# Fitting a helical minibinder to a bacterial enzyme's beta sheet

The surface in question is the face of a beta sheet, with small and hydrophobic side chains along one stretch and polar ones beside them, bordered by loops. It belongs to bacterial 2-C-methyl-D-erythritol 2,4-cyclodiphosphate synthase, and a 64-residue minibinder covers it with its second and third helices.

Target sequence: MRIGAGYDVHRFAEDGQLRLGGVEIDEAPALIGHSDGDALIHAVIDALLGAAGEGDIGEHFPPGDPATAGIDSRELLTRVMRLVAARGYRVVNVDATVIAERPRLRPHIPAMREALARDLGVEAGAVNVKATTNEGLGPIGAGDALAAHAVALLDEGEG

Starting binder: SDEFEREYQEIKKRIRKAAKENDYRKVVALVSEAFLLIQRNGKDDKEEMNEFKKELIRLVRENS

This is the structural model for those sequences.
Amino acid sequence: MRIGAGYDVHRFAEDGQLRLGGVEIDEAPALIGHSDGDALIHAVIDALLGAAGEGDIGEHFPPGDPATAGIDSRELLTRVMRLVAARGYRVVNVDATVIAERPRLRPHIPAMREALARDLGVEAGAVNVKATTNEGLGPIGAGDALAAHAVALLDEGEG
Amino acid sequence: SDEFEREYQEIKKRIRKAAKENDYRKVVALVSEAFLLIQRNGKDDKEEMNEFKKELIRLVRENS
Repeated sequence: MRIGAGYDVHRFAEDGQLRLGGVEIDEAPALIGHSDGDALIHAVIDALLGAAGEGDIGEHFPPGDPATAGIDSRELLTRVMRLVAARGYRVVNVDATVIAERPRLRPHIPAMREALARDLGVEAGAVNVKATTNEGLGPIGAGDALAAHAVALLDEGEG
Repeated sequence: SDEFEREYQEIKKRIRKAAKENDYRKVVALVSEAFLLIQRNGKDDKEEMNEFKKELIRLVRENS
């Protein structure tokens, strides 16, 4: 069993549409980022890389690389899952938390769980996604940014 | 704060226990809970969060 953790934070843009866990959310603007700004997928990637002993997301997808500018973060996750599988690991479960004052995320959580589970190659029951506020603290509590945490558990595939 | 430190030490105790019992699903949930505690106590600078991440992951590995 191998455990990893990830954290990502992005400021909100003035326009666009929020994307989290591969789900478009109409009631909030986009996050500023190098790919599509999907902070939830980025935290999951970071957790998977850490659990696999493969560094962090910045090593694999450097900020400012034109090859990944605007890319769908689900494509990045697919590449990471190929690396995880090549190491002989598989996902056991993921527990993720989105921290934001806006928008209301509860209606979107089932779709986020399903999309992540599909990309991770696990049943939906192996993916937990939670949403909470930062209780008014800092830029996130002011509504200017959104953060995500993820914890991932890998095992050796055929053990 | 003293309250944060007390709560953080308590959750680390629970993580250690679950890791020793090989209750890996509980370990994942408790580590996730610890991150929320850290976040809500204003320790959300990326560098500082990375240090807590390393500490919690080390705690799990040392007790598994």

Every structure and outcome here is computed, and no affinity is measured. Each mutant changes the binder and is compared with the baseline, the best design so far.

## 1. Phe35Arg/Arg40Glu

Phe35 rests on the target's Ala5, His149 and Val151, while Arg40 hydrogen-bonds to its Thr132 and pairs with its Glu135. What do these changes do to affinity?

Prediction: They reduce it sharply.

No reliable bound structure emerges. A charge in a hydrophobic patch and an acid facing target Glu135 are both plausible causes.

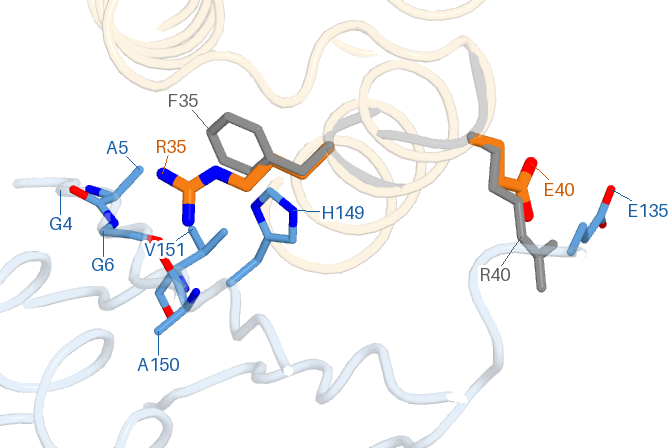
Phe35Arg/Arg40Glu laid onto the baseline's pose near target Ala5, Glu135, His149 and Val151, with old side chains gray, new ones orange and target residues blue. In every panel, a dashed line is a polar contact in that particular model; a bond that most other predictions lack is treated as absent in the text.

## 2. Gln39Arg/Arg40Ala

Gln39 touches target Ile99 and hydrogen-bonds to His149, and Arg40 holds the Thr132–Glu135 loop. Is this mutant stronger, weaker or unchanged?

Prediction: Much weaker.

Arg39 hydrogen-bonds to target Tyr7 and Asn134, but Ala40 cannot replace the loop bonds. Binder Asp44 and Lys46 also lose hold of target Tyr7 and Asp8, so the losses probably outweigh the gains.

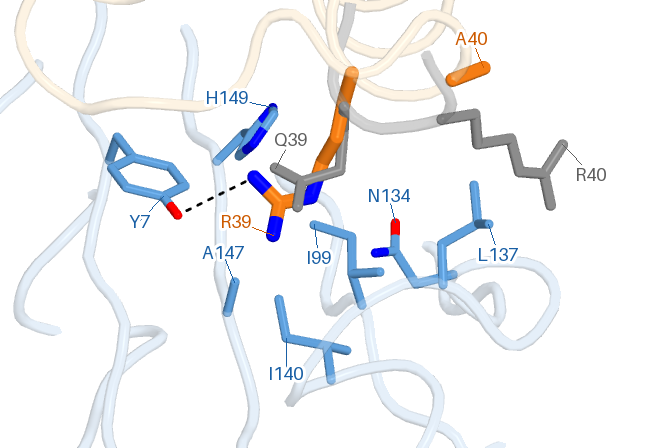
Gln39Arg/Arg40Ala near target Tyr7, Ile99, Asn134 and Leu137.

## 3. Phe35Arg/Gln39Met

Both original residues contact target His149. Which binds more tightly, mutant or baseline?

Prediction: The baseline, by far.

Arg35 reaches the backbone of target Gly6 and Met39 lies against Tyr7 and Ile99, but neither keeps His149. Burying arginine's charge may be costly even with Arg40 in place.

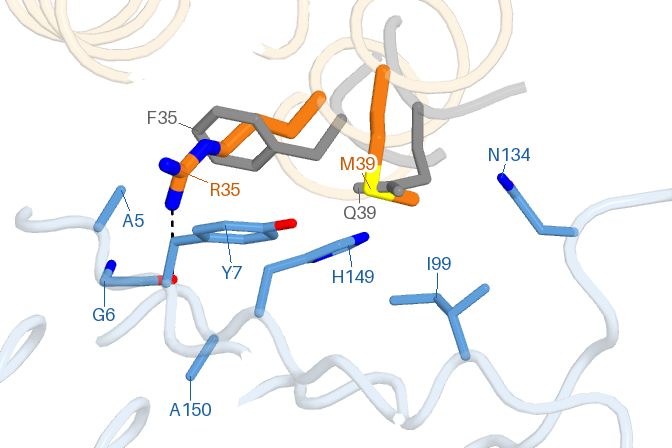
Phe35Arg/Gln39Met near target Gly6, Tyr7, Ile99 and His149.

## 4. Val28Ile/Lys53Trp

Val28 sits on target Val151 and Leu153. Lys53 touches target Ala5 and forms a salt bridge with target Asp46. Do the changes leave binding intact?

Prediction: No, they impair it.

Ile28 spreads onto the target's polar Asn93 and Asp95, and Trp53 keeps Ala5 without the salt bridge. Either residue may be too bulky.

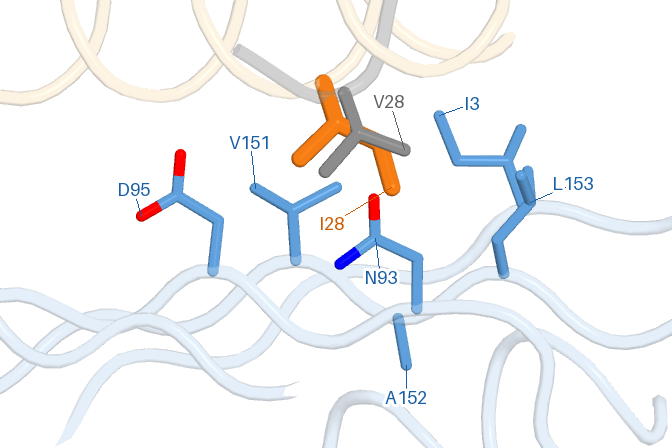
Val28Ile near target Asn93, Asp95, Val151 and Leu153.

## 5. Ile38Ala/Gln39Ile

Ile38 has no lasting target contact, while Gln39 meets target Ile99 and His149. What happens to affinity?

Prediction: It rises, and this mutant becomes the baseline.

Ile39 settles against target Tyr7, and Ala38 stays clear of the interface. A compact hydrophobic group may suit that ring, though some packing by binder Phe35 and Lys46 is lost and Ala38 could contribute indirectly.

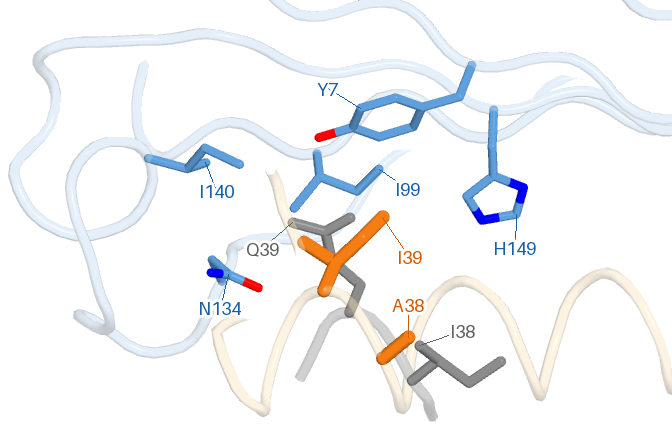
Ile38Ala/Gln39Ile near target Tyr7, Ile99 and His149.

## 6. Ser32Gly/Ile39Val/Lys46Glu/Val60Thr

Ser32 now only grazes the target's sheet. Ile39 touches target Tyr7, Lys46 pairs with Asp8, and Val60 covers Ile3. Stronger, weaker or no change?

Prediction: Much weaker.

Val39 adds target Ile99 and Thr60 keeps Ile3, but Glu46 puts a negative charge beside Asp8. Repulsion is a likely culprit, and Gly32 may loosen its helix despite a new backbone bond to target His149.

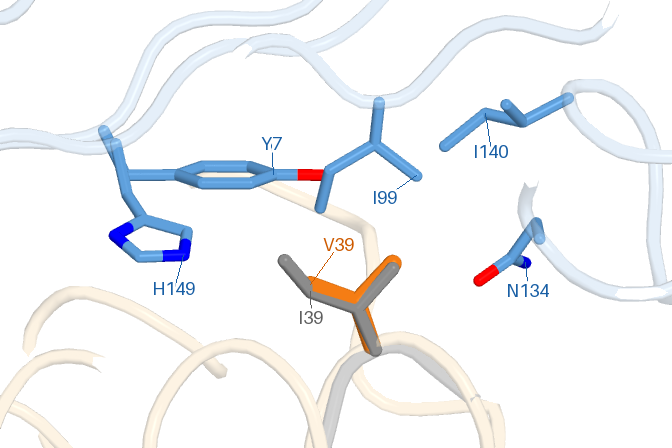
Ile39Val near target Tyr7 and Ile99.

## 7. Ile39Val/Arg40Lys/Lys46Ile/Arg61Lys

Ile39 meets target Tyr7, Arg40 bonds to Thr132, Thr133 and Glu135, Lys46 pairs with Asp8, and Arg61 brushes Ile3 and Gly50. Does mutant or baseline bind more tightly?

Prediction: The baseline.

Lys40 retains only the salt bridge, and Lys61 makes no lasting contact. Ile46 lies along target Tyr7, Asp8 and Val9 without pairing with the acid. Lost polar bonds may outweigh the added packing, including Val39's on target Ile99.

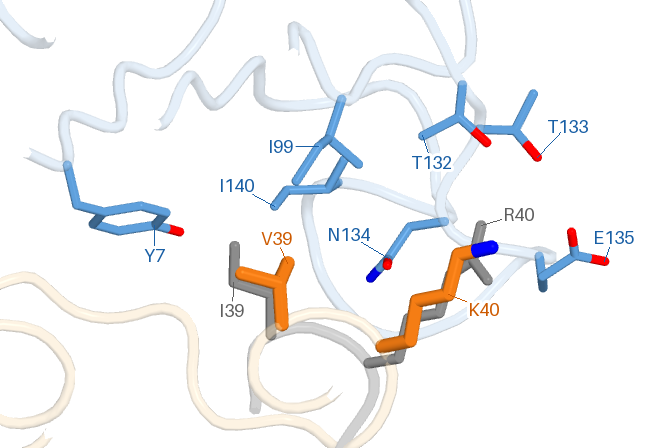
Ile39Val/Arg40Lys near target Tyr7, Ile99, Thr132 and Glu135.

## 8. Tyr24Phe/Ala29Ser

Tyr24 lies on target Met1 and Leu153, and Ala29 skims Asp95. Does binding survive?

Prediction: Yes, essentially untouched, and the baseline stays.

Phe24 keeps both partners, suggesting that the hydroxyl is dispensable. Ser29 makes no persistent contact.

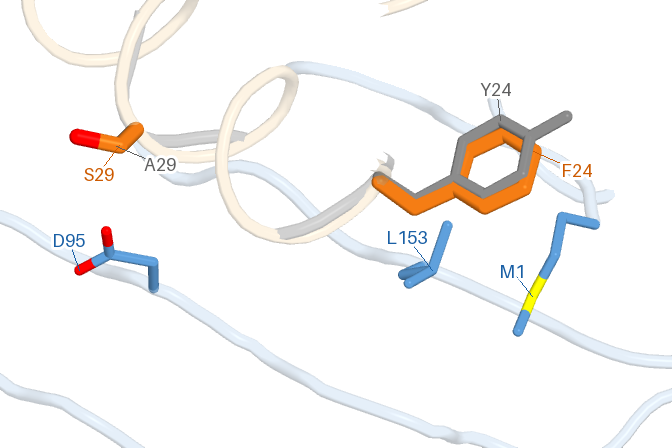
Tyr24Phe/Ala29Ser near target Met1, Asp95 and Leu153.

## 9. Tyr24Lys/Val28Thr/Ser32Gly/Leu36Glu

Tyr24 covers target Met1 and Leu153, Val28 meets Asp95 and Val151, Ser32 grazes the sheet, and Leu36 touches Thr132. How does affinity respond?

Prediction: It falls steeply.

Lys24 loses target Met1, while Thr28 and Glu36 hydrogen-bond to Asn93 and His149 respectively. Those bonds probably cannot repay a more polar face, and Gly32 may again weaken the helix.

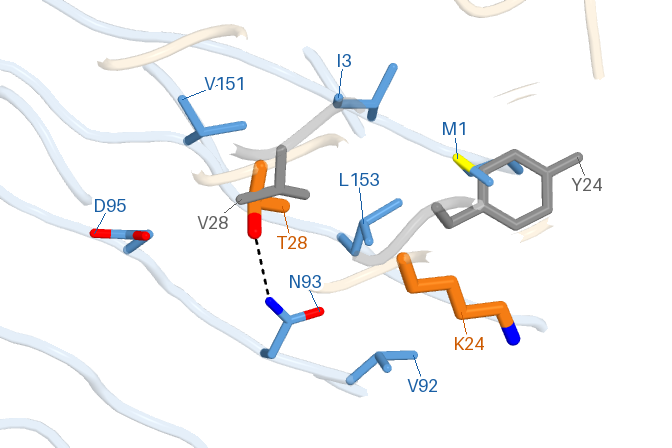
Tyr24Lys/Val28Thr near target Met1, Asn93, Val151 and Leu153.

## 10. Phe35Leu/Lys53Met

Phe35 rests on target Ala5 and His149, and Lys53 meets target Ala5 and Asp46. Is this a stronger binder, a weaker one or neither?

Prediction: Stronger, and it becomes the baseline.

Leu35 keeps target His149. Met53 gives up the salt bridge and stretches along target Ala5, Gly6 and Tyr7. A flexible, uncharged chain may fit this strand better than lysine or tryptophan, though Leu35 could equally explain the gain.

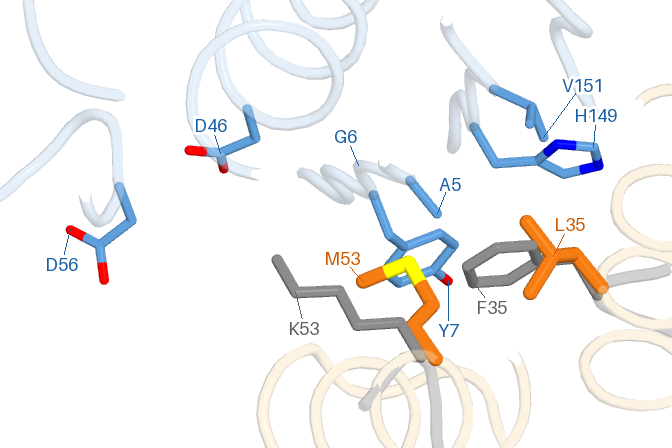
Phe35Leu/Lys53Met near target Ala5, Gly6, Tyr7 and His149.

## 11. Ile39Tyr/Arg40His

Ile39 leans on target Tyr7, and Arg40 grips the Thr132–Glu135 loop. Which version binds more tightly?

Prediction: The baseline, by a wide margin.

Tyr39 hydrogen-bonds to target Tyr7 and reaches Ile99, Asn134, Ile140 and Ala147. His40 keeps the bond to the target's Thr133 backbone but loses Thr132 and Glu135. The missing salt bridge or crowding by Tyr39 could be responsible.

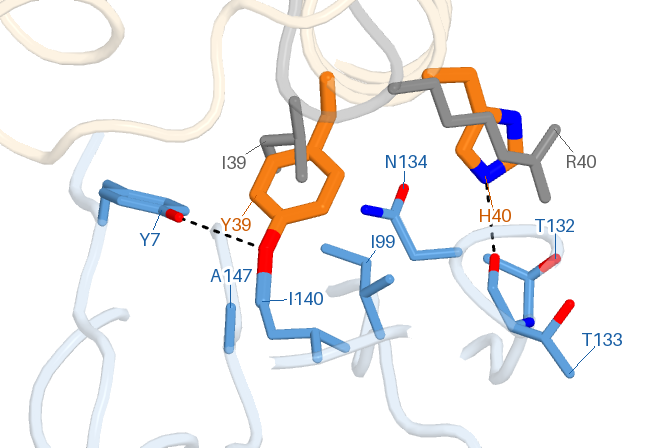
Ile39Tyr/Arg40His near target Tyr7, Thr133, Asn134 and Ile140.

## 12. Val28Lys/Arg40Tyr/Lys46Trp/Val60Trp

Val28 covers target Val151 and Leu153, Arg40 and Lys46 pair with Glu135 and Asp8, and Val60 touches Ile3. Is binding preserved?

Prediction: No, it is badly impaired.

The mutant cannot be placed with confidence. It removes two salt-bridging residues and puts charge and bulk at hydrophobic sites, so no single cause stands out.

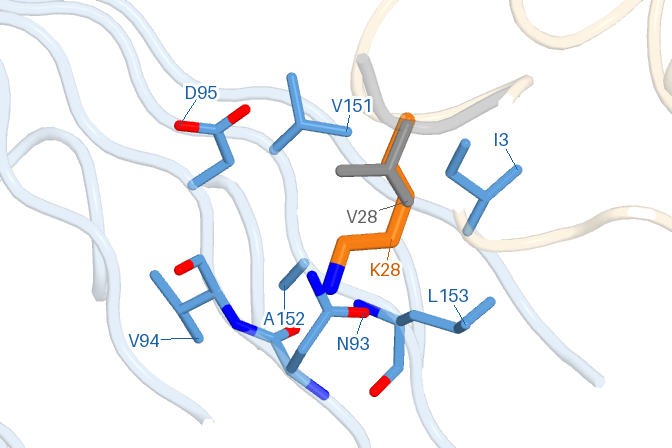
Val28Lys, laid onto the baseline's pose, near target Asp95, Val151 and Leu153.

## 13. Tyr24Ile/Ile57Tyr

Tyr24 covers target Met1 and Leu153, and Ile57 sits over Ile3 and Gly4. What does this pair do to affinity?

Prediction: It reduces it greatly.

All those contacts persist, and Tyr57 adds a hydrogen bond to the target's Ala5 backbone. The contacts do not explain the loss, though a ring may be too large at 57 or needed at 24.

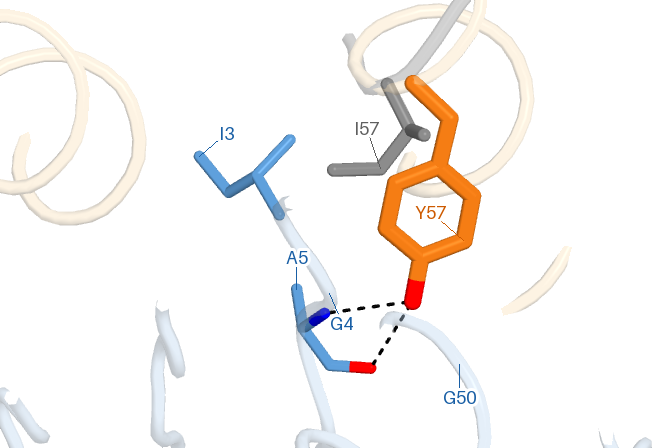
Ile57Tyr near target Ile3, Gly4 and Ala5.

## 14. Val31Ile/Ser32Ala/Arg40Lys/Lys46Gln

Val31 touches target Val151, Ser32 skims the sheet, and Arg40 and Lys46 pair with Glu135 and Asp8. Stronger, weaker or no change?

Prediction: No real change, so the baseline stays.

Ile31 and Ala32 behave much like their predecessors. Lys40 holds both target Thr132 and Glu135 this time, and Gln46 trades Asp8 for the backbone of Tyr7. These substitutes appear adequate, although gains and losses could be cancelling.

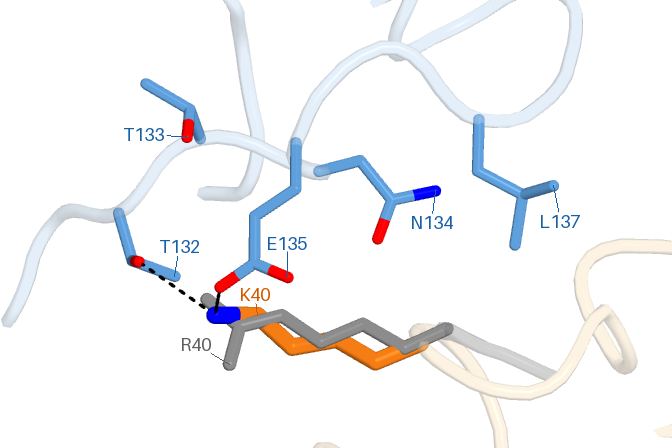
Arg40Lys near target Thr132, Thr133 and Glu135.

## 15. Arg25Met/Val28Ile/Ser32Tyr/Lys46Trp

Arg25 brushes target Val92 and Asn93, Val28 covers Val151 and Leu153, Ser32 grazes the sheet, and Lys46 pairs with Asp8. Which binds more tightly, mutant or baseline?

Prediction: The baseline, by a long way.

Met25 and Ile28 add no partners, and Trp46 shifts to target Tyr7. Tyr32 presses on target Thr97, Lys130 and His149, while binder Leu36 loses target Thr132. Bulk may be wedging the helix away.

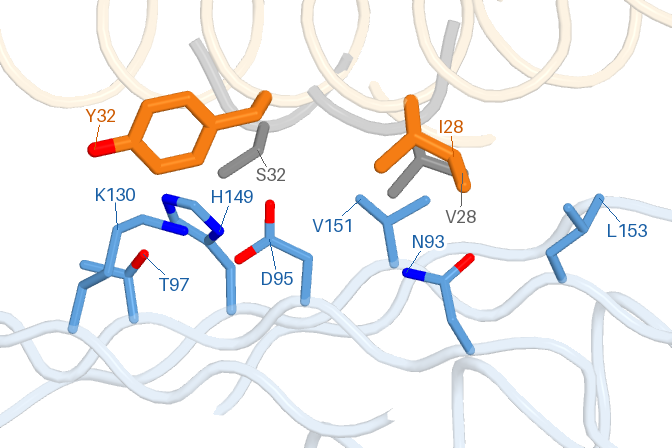
Val28Ile/Ser32Tyr near target Thr97, Lys130, His149 and Val151.

## 16. Arg25Lys/Ile39Val/Asp44Leu/Met53Gly

Arg25 has only glancing contacts. Ile39 and the Asp44 backbone meet target Tyr7, and Met53 runs from Ala5 to Tyr7. Does binding hold up?

Prediction: Yes, about as before, and the baseline stays.

Lys25 and Gly53 make little or no contact. Val39 adds target Ile99, and Leu44 keeps the backbone bond while reaching Pro139 and Ile140. That new packing may offset the loss of methionine.

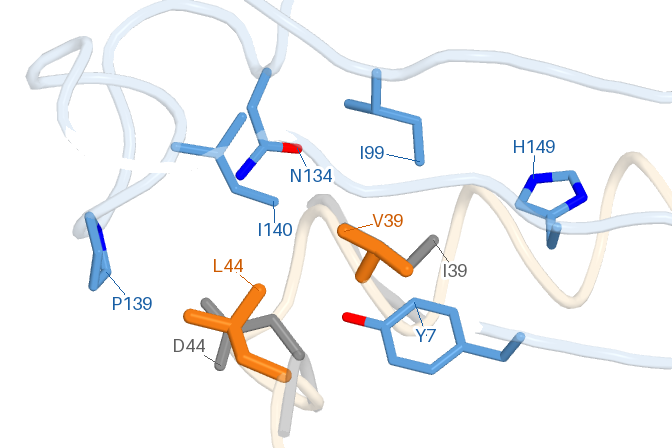
Ile39Val/Asp44Leu near target Tyr7, Ile99, Pro139 and Ile140.

## 17. Lys13Glu/Leu36Thr/Ile39Val/Lys46Gln

Lys13, in the first helix, makes no lasting target contact. Leu36 touches target Thr132, Ile39 meets Tyr7, and Lys46 pairs with Asp8. What becomes of affinity?

Prediction: It rises, giving a new baseline.

Thr36 hydrogen-bonds to target His149, Val39 spans Tyr7 and Ile99, and Gln46 bonds to the Tyr7 backbone. Binder Ser32 regains a bond to target Lys130, while Glu13 stays away. The hydrogen bonds may act together, but no single change can take the credit.

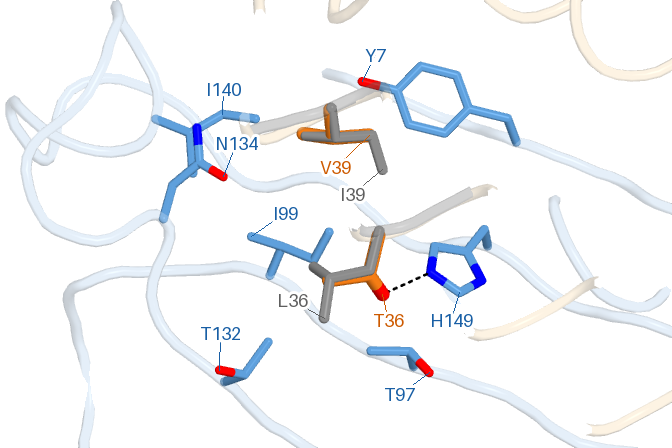
Leu36Thr/Ile39Val near target Tyr7, Ile99, Thr132 and His149.

## 18. Val39Met/Arg40Gln/Met49Pro/Arg61Lys

Val39 and Met49 touch target Tyr7, Arg40 holds the Thr132–Glu135 loop, and Arg61 skims Ile3 and Gly50. Stronger, weaker or unchanged?

Prediction: Much weaker, so the baseline stands.

Met39 and Pro49 keep their partners, and Gln40 retains the hydrogen bonds but not the salt bridge. Proline may also distort the third helix, since binder Asp44 and Gln46 both release target Tyr7.

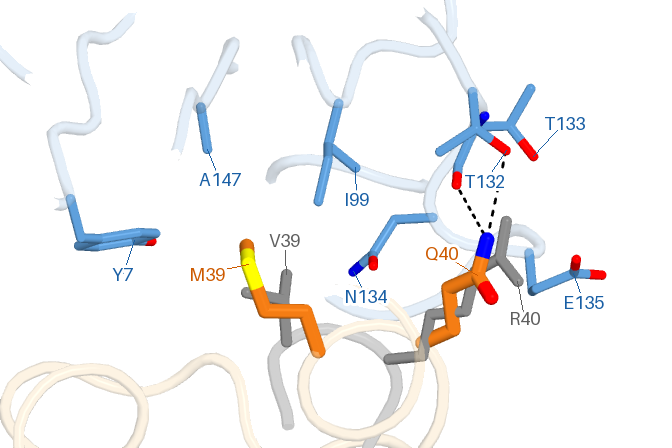
Val39Met/Arg40Gln near target Tyr7, Ile99, Thr132 and Glu135.

## What this target wants

Mutant 17 is the best design, with a confidently modelled interface and predicted binding far better than the start's. It carries Lys13Glu/Phe35Leu/Leu36Thr/Ile38Ala/Gln39Val/Lys46Gln/Lys53Met.

Final binder: SDEFEREYQEIKERIRKAAKENDYRKVVALVSEALTLAVRNGKDDQEEMNEFMKELIRLVRENS

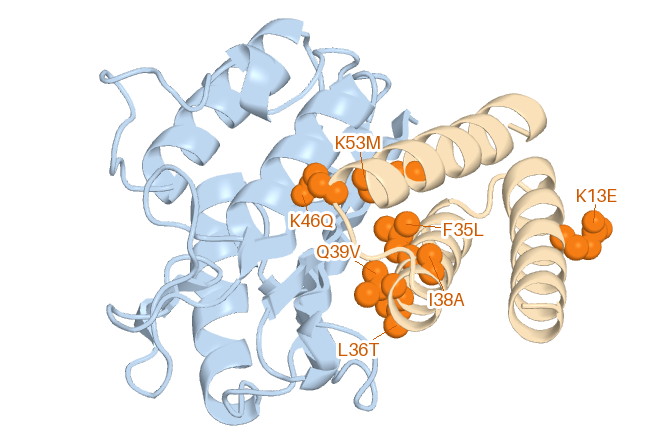
The final complex, with the target pale blue, the binder pale orange and side chains that differ from the start as orange spheres.

The predictions favor a close-fitting hydrophobic face. That means an aromatic ring at binder position 24 over target Met1 and Leu153, and modest aliphatic residues at 28, 31, 35, 57 and 60 over target Val151, His149 and Ile3. Valine or isoleucine at 39 and methionine at 49 and 53 gather around target Tyr7, though 53 can shrink when other changes accompany it.

Among polar contacts, they favor a positive charge at binder position 40, preferably arginine, facing target Glu135. A small residue at 32, threonine at 36 and glutamine at 46 suit target Lys130, His149 and the Tyr7 backbone respectively.

Because changes come in groups, the warnings are inferences. The predictions argue against charge at binder positions 24, 28 and 35, an acid at 40 or 46, glycine at 32, proline at 49, and bulky or long replacements at 32, 39 and 57. Extra contacts alone do not ensure better predicted binding on this sheet.